User: The target is the DUF7803 domain-containing protein from Mesangiospermae.

Target sequence: MDVDSQQTMEETILVGDDLMMGPPSPVIPPEIASHVLEGVDLCDGILRNLFLCLQINDIEPFCQDEIALYRQCAERRDKELRQRLQDSEQKLGMSMPLDQAKERATQLESEVTSLERHLILASGVEGMEGFRQRWSLHGRVTDIKRRLEALKGGMENRKKDEPAENISAKKKWSFW

Starting minibinder: VRRFRRLPGGMTFDEVIELARRVAENGDPEDFEALLSMTPSELQELYDQAPDGDDKLIAENVFQQYIRAL

Predicted complex (target, then binder):
Amino acid sequence: MDVDSQQTMEETILVGDDLMMGPPSPVIPPEIASHVLEGVDLCDGILRNLFLCLQINDIEPFCQDEIALYRQCAERRDKELRQRLQDSEQKLGMSMPLDQAKERATQLESEVTSLERHLILASGVEGMEGFRQRWSLHGRVTDIKRRLEALKGGMENRKKDEPAENISAKKKWSFW
Amino acid sequence: VRRFRRLPGGMTFDEVIELARRVAENGDPEDFEALLSMTPSELQELYDQAPDGDDKLIAENVFQQYIRAL
Repeated sequence: MDVDSQQTMEETILVGDDLMMGPPSPVIPPEIASHVLEGVDLCDGILRNLFLCLQINDIEPFCQDEIALYRQCAERRDKELRQRLQDSEQKLGMSMPLDQAKERATQLESEVTSLERHLILASGVEGMEGFRQRWSLHGRVTDIKRRLEALKGGMENRKKDEPAENISAKKKWSFW
Repeated sequence: VRRFRRLPGGMTFDEVIELARRVAENGDPEDFEALLSMTPSELQELYDQAPDGDDKLIAENVFQQYIRAL
């Protein structure tokens, strides 16, 4: 008999803002998307129930069960996706040709710089639109920084010498 | 192929998913404002038409931003 789960969290009426309490779902780079998303539950059925509820009702207060189910599913899924993203970037750092890994790292650094500038501009935007921009951009920056760390970690985990024999074999550079 | 008539010019699925991708990637407010004209039914249609994979997740990311605007 397990009763601790229903009493350990504060139960409140959920609104659209509660879906934005965590970061937005990650943006998956297309070149690794099939691998990262393989076998992942995208919350299809739960999301369709929420769509149906929203077509009939205003979100508040009539779609609370649907929001709660979707939030739980999406949070669990997104945690898995983020782990898979980090694992994939680390593998790329270990296995792709080093010059290409360095180029990828430069691309990620440039993207972080660009998004951080958008974040600064968003700090001057008032109201809900400003909050939306900062929420979305902060999630993006955080995700890319973690991907960059994983990529660099993979590059550091290479064997000390990078003999062409082992890592640069053409077969090992297939994108999954 | 169905068009999304509420959006400017009656955009095709490919045009809408590309717009959605820009919103998810950069948070562009002009692109997001265009998506606000979609109804929940059209958002569901975008999601349902998206191939399994990253397009569905992009549609979902935009939905997460959309419901905050409601």

Model: All structures and binding outcomes here are computational estimates, and none has been measured.

User: Binder Leu57 touches target Ser25, Ile28 and Leu81, while binder Phe63 meets target Leu47, Leu50, Phe51 and Leu54. What does p.Leu57Tyr + p.Phe63Tyr do?

Model: It is predicted to be severely damaging, so the starting design remains the reference. Tyr57 hydrogen-bonds to the target's Pro26 backbone, but Tyr63 loses target Leu50 and Leu54. A hydroxyl may suit that greasy patch poorly, though either mutation could be responsible.

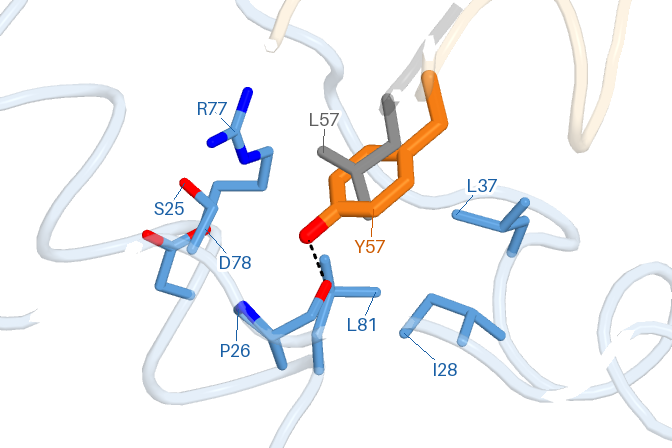
p.Leu57Tyr near target Pro26, Ile28 and Leu81, with the old side chain gray, the new orange and target residues blue. Dashes in these pictures mark polar contacts in a single prediction; the text counts only contacts that most of the models share.

User: What about p.Ala24Gly + p.Leu57Lys? Ala24 only grazes target Val27, Ser136 and Arg140, and Leu57 sits against target Ile28 and Leu81.

Model: This mutant comes out far behind in the prediction, with no reliable placement on the target. Lysine probably brings charge into a hydrophobic site, and glycine may loosen helix 1.

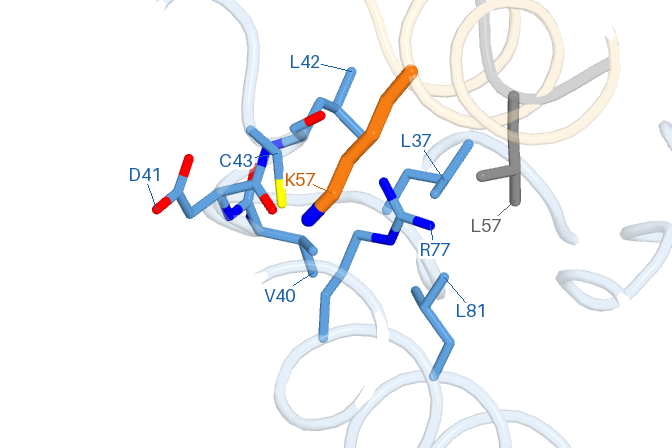
p.Leu57Lys, overlaid on the reference pose, near target Leu37, Arg77 and Leu81.

User: In p.Leu36Ser + p.Ile67Leu, Leu36 has no lasting contact and Ile67 brushes target Leu54 and Ile59. How does it fare?

Model: The pair is predicted to be advantageous and becomes the reference. Leu67 rests against target Tyr70, while Ser36 just reaches target Arg132. Leucine may fit better and favor helix 4, but the two effects cannot be separated.

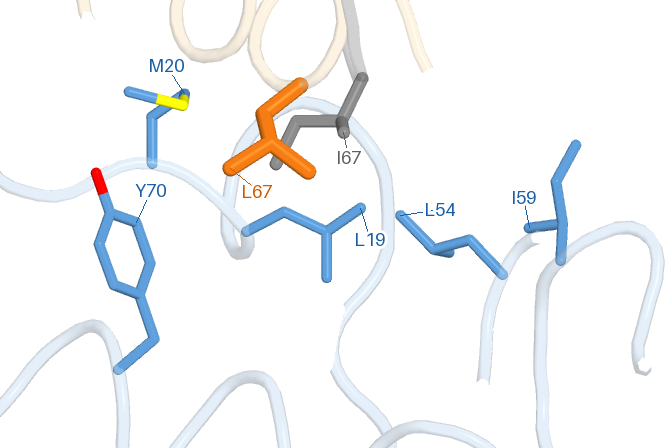
p.Ile67Leu beside target Leu54, Ile59 and Tyr70.

User: Next is p.Ser37Arg + p.Leu43Phe + p.Gln44Ser. Ser37 has no stable partner, Leu43 skims target Phe51, and Gln44 touches that ring while hydrogen-bonding to target Gln55.

Model: It comes out ahead in the prediction, and all three mutations join the reference. Phe43 and Ser44 both contact target Phe51, and Arg37 stays unengaged. Aromatic packing plausibly outweighs the lost hydrogen bond.

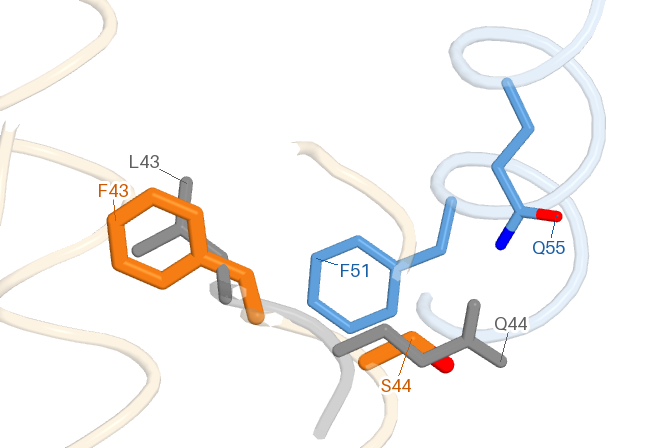
p.Gln44Ser and p.Leu43Phe beside target Phe51 and Gln55.

User: And p.Asn61Phe + p.Phe63Trp? Asn61 hydrogen-bonds to the target's Ser25 backbone, and Phe63 covers the patch around target Phe51.

Model: The predicted damage is large, and no dependable complex emerges. Phenylalanine cannot supply asparagine's hydrogen bond, and tryptophan may be too bulky for the patch.

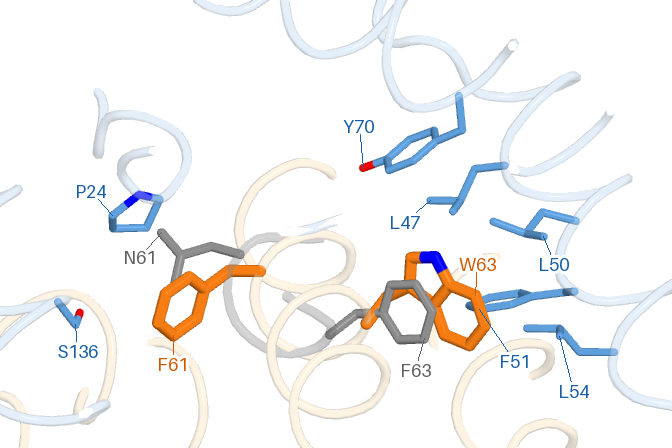
p.Phe63Trp and p.Asn61Phe with target Pro24, Leu47, Phe51 and Leu54.

User: Consider p.Leu57Lys + p.Phe63Tyr + p.Gln65Asn. Leu57 and Phe63 occupy their hydrophobic sites, and Gln65 hydrogen-bonds to target Arg132 and Ser136.

Model: It falls far behind in the prediction, with its position on the target unresolved. Both sites receive more polar groups, which probably costs packing, and asparagine may be too short for glutamine's partners.

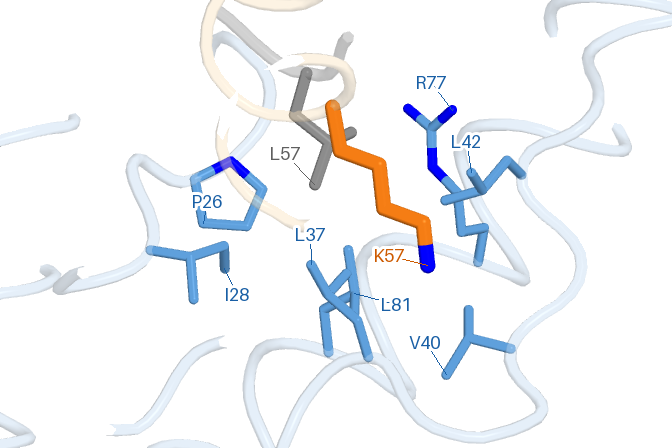
p.Leu57Lys, superposed on the reference pose, near target Ile28, Leu37 and Leu81.

User: How about p.Glu25Asp + p.Gln65Tyr + p.Arg68Ile? Glu25's backbone hydrogen-bonds to target Arg140, Gln65 bonds to target Arg132 and Ser136, and Arg68 forms a salt bridge with target Asp17.

Model: This is predicted to be damaging. Tyr65 hydrogen-bonds to target Glu129 and Ile68 nestles against target Met20, Phe131 and Trp135, but the former bonds disappear and Asp25 lies near the like-charged target Glu111. The new contacts apparently do not repay those costs.

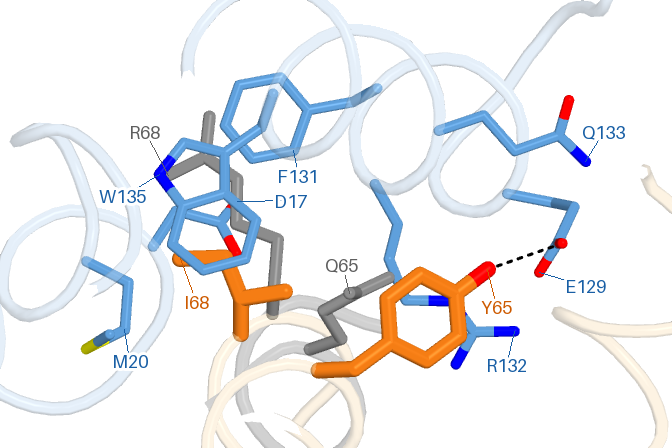
p.Arg68Ile and p.Gln65Tyr with target Asp17, Glu129, Arg132 and Trp135.

User: What of p.Val23Phe + p.Glu25Gln? Val23 lightly touches target Arg132 and Ser136, and Glu25 holds target Arg140.

Model: The mutant comes out behind in the prediction. Both new residues make only glancing contacts, the bond from position 25 is gone, and binder Gly27, Phe32 and Gln65 lose interactions with target Arg132. This suggests that the binder's edge shifts.

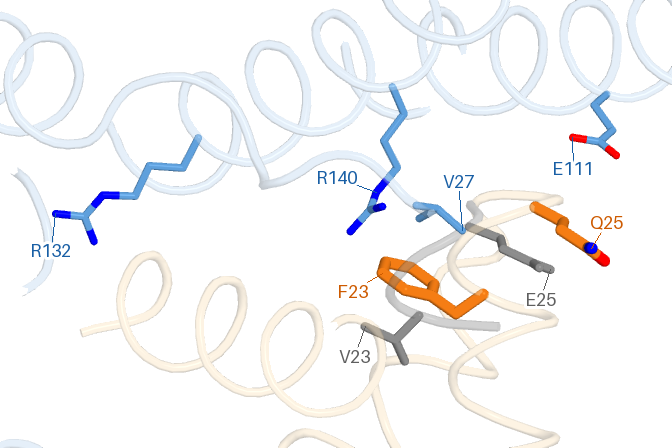
p.Glu25Gln and p.Val23Phe near target Glu111, Arg132 and Arg140.

User: Then p.Ala24Lys + p.Glu25Ala + p.Ala59Val? Ala24 grazes target Val27, Glu25 engages target Arg140, and Ala59 has no regular contact.

Model: These are predicted to be tolerated, with no clear gain, so the reference stands. Lys24 hydrogen-bonds to target Ser25 and Pro26, while Val59 finds no partner. Ala25 keeps the backbone bond to target Arg140, suggesting that the acidic side chain is dispensable here.

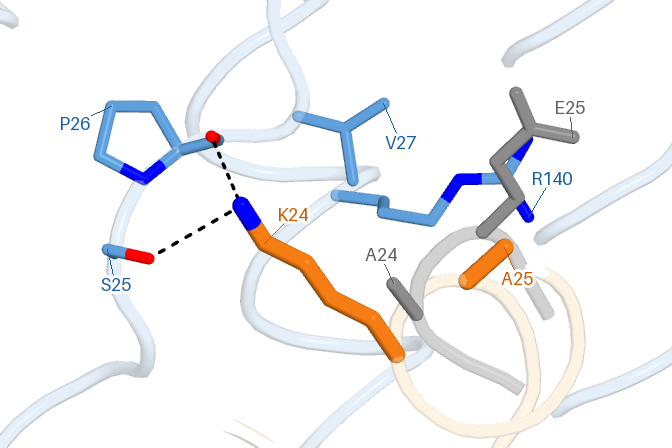
p.Ala24Lys and p.Glu25Ala beside target Ser25, Pro26, Val27 and Arg140.

User: In p.Asp48Ile + p.Asp54Tyr, Asp48 makes a salt bridge with target Arg48, and Asp54 lies against target Ala33. What happens?

Model: The prediction puts this mutant ahead, making it the reference. Tyr54 spreads over target Ile28, Pro30 and Ala33, while Ile48 has no persistent contact. A ring probably suits that nonpolar surface better than a carboxylate, though it is not tested alone.

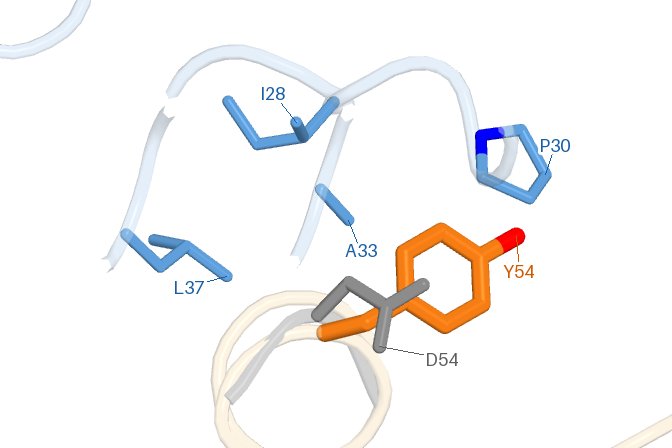
p.Asp54Tyr against target Ile28, Pro30 and Ala33.

User: Next comes p.Tyr47His + p.Glu60Asp + p.Phe63Tyr. Tyr47 hydrogen-bonds to target Asp44 and shares target Leu47 and Phe51 with Phe63, while Glu60 bonds to target Tyr70 and Arg77.

Model: Heavy damage is predicted, and the binder cannot be placed with confidence. Histidine and aspartate may fall short of the old partners, while tyrosine adds polarity to the hydrophobic patch.

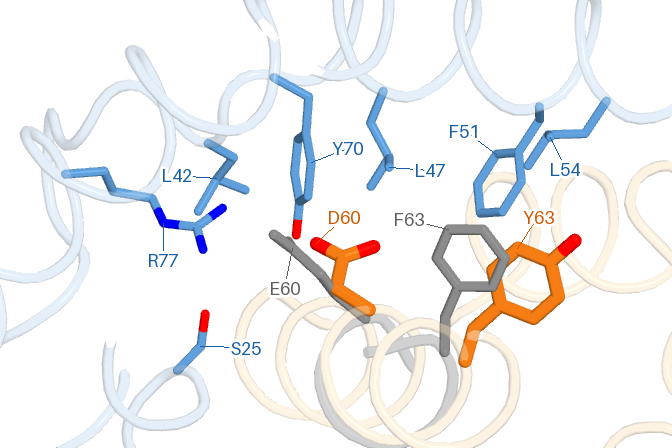
p.Phe63Tyr and p.Glu60Asp, overlaid on the reference pose, with target Phe51, Tyr70 and Arg77.

User: And p.Phe32Gln + p.Phe63Tyr? Phe32 leans on target Arg132, and Phe63 on target Leu47, Phe51 and Leu54.

Model: It comes out far behind in the prediction. Gln32 merely brushes target Glu129 and Gln133, and Tyr63 retains only target Phe51. The hydroxyl again seems to spoil the fit, although losing Phe32 may contribute.

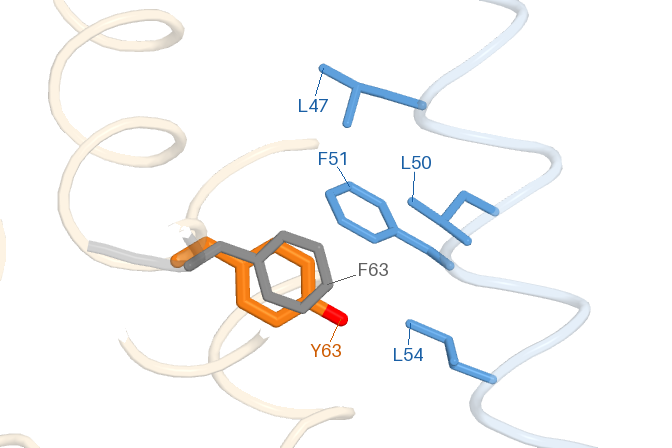
p.Phe63Tyr among target Leu47, Leu50, Phe51 and Leu54.

User: What does p.Pro29Asn + p.Lys56Tyr do? Pro29 contacts target Gln133, and Lys56 scarcely reaches target Leu42.

Model: It is predicted to be damaging. Asn29 hydrogen-bonds to target Glu129, Arg132 and Gln133, and Tyr56 meets target Leu42, Asp44 and Leu47. These gains do not explain the result; perhaps proline's rigidity helps shape helix 2.

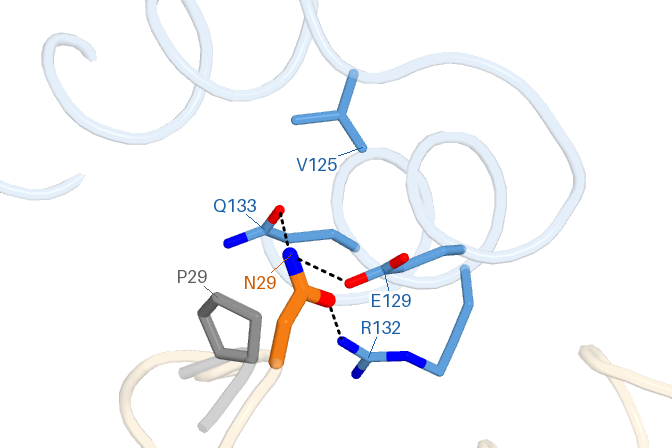
p.Pro29Asn beside target Glu129, Arg132 and Gln133.

User: How does p.Leu67Phe + p.Leu70Lys compare? Leu67 now touches target Leu19, and Leu70 skims target Met128.

Model: The pair is predicted to be tolerated, finishing level with the reference, which is kept. Phe67 moves to target Glu60 and Lys70 has no steady partner, so this end of the binder seems permissive.

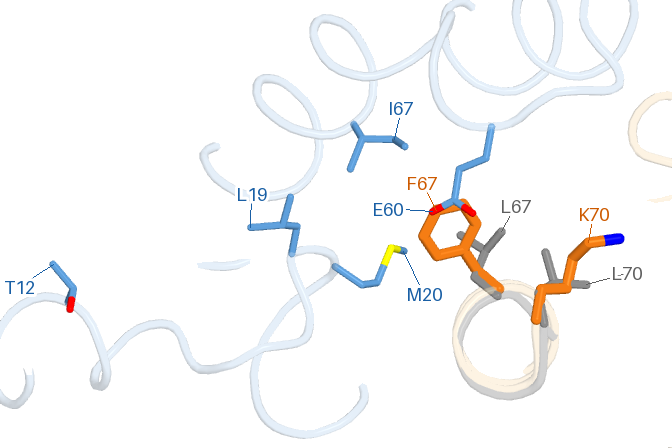
p.Leu67Phe and p.Leu70Lys near target Leu19, Met20 and Glu60.

User: What about p.Ala24Lys + p.Phe32Glu + p.Phe63Met? Ala24 grazes target Ser136, Phe32 rests on target Arg132, and Phe63 fills the patch around target Phe51.

Model: The prediction leaves it far behind. Lys24 and Glu32 hydrogen-bond to target Ser136 and Gln133, respectively, and Met63 trades target Leu54 for Tyr70. Since Lys24 appears in a tolerated mutant, the loss of one or both rings is the likelier cause.

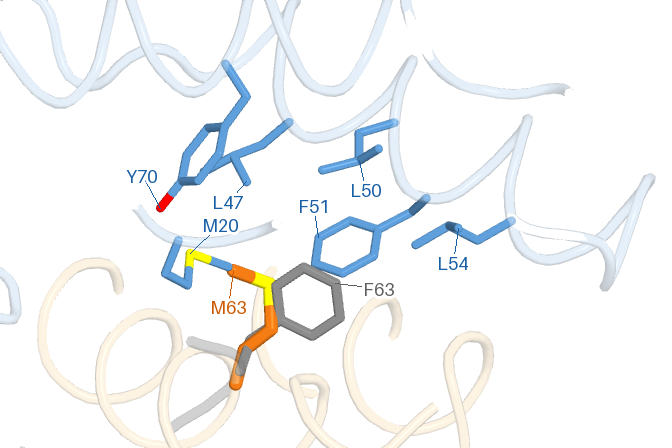
p.Phe63Met with target Leu47, Phe51, Leu54 and Tyr70.

User: Which design is best overall, and what does this target want?

Model: The best carries p.Leu36Ser + p.Ser37Arg + p.Leu43Phe + p.Gln44Ser + p.Asp48Ile + p.Asp54Tyr + p.Ile67Leu, and comes out far ahead of the start in the prediction.

Final sequence: VRRFRRLPGGMTFDEVIELARRVAENGDPEDFEALSRMTPSEFSELYIQAPDGYDKLIAENVFQQYLRAL

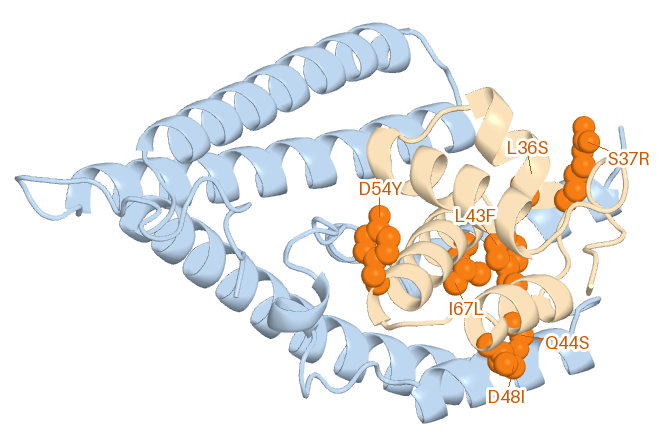
The final complex, with the target pale blue, the binder pale orange and side chains differing from the start as orange spheres.

The predictions favor hydrophobic packing in two places. Binder Phe43, Tyr47 and Phe63 cover the surface around target Phe51, while binder Tyr54 lies over target Ile28, Pro30 and Ala33, with binder Leu57 against target Leu37 and Leu81.

They also favor keeping the polar partners along helix 4: binder Glu60 for target Tyr70 and Arg77, Asn61 and Gln64 for target Ser25, Gln65 for target Arg132 and Ser136, and Arg68 for target Asp17. At the edge, binder Pro29 and Phe32 appear worth retaining, as does the backbone bond from position 25 to target Arg140.

The predictions argue against replacing binder Phe63 or Leu57, shortening the polar side chains of helix 4, or assuming that extra contacts mean a better fit. Every mutant combines mutations, so these preferences for individual positions remain inferences.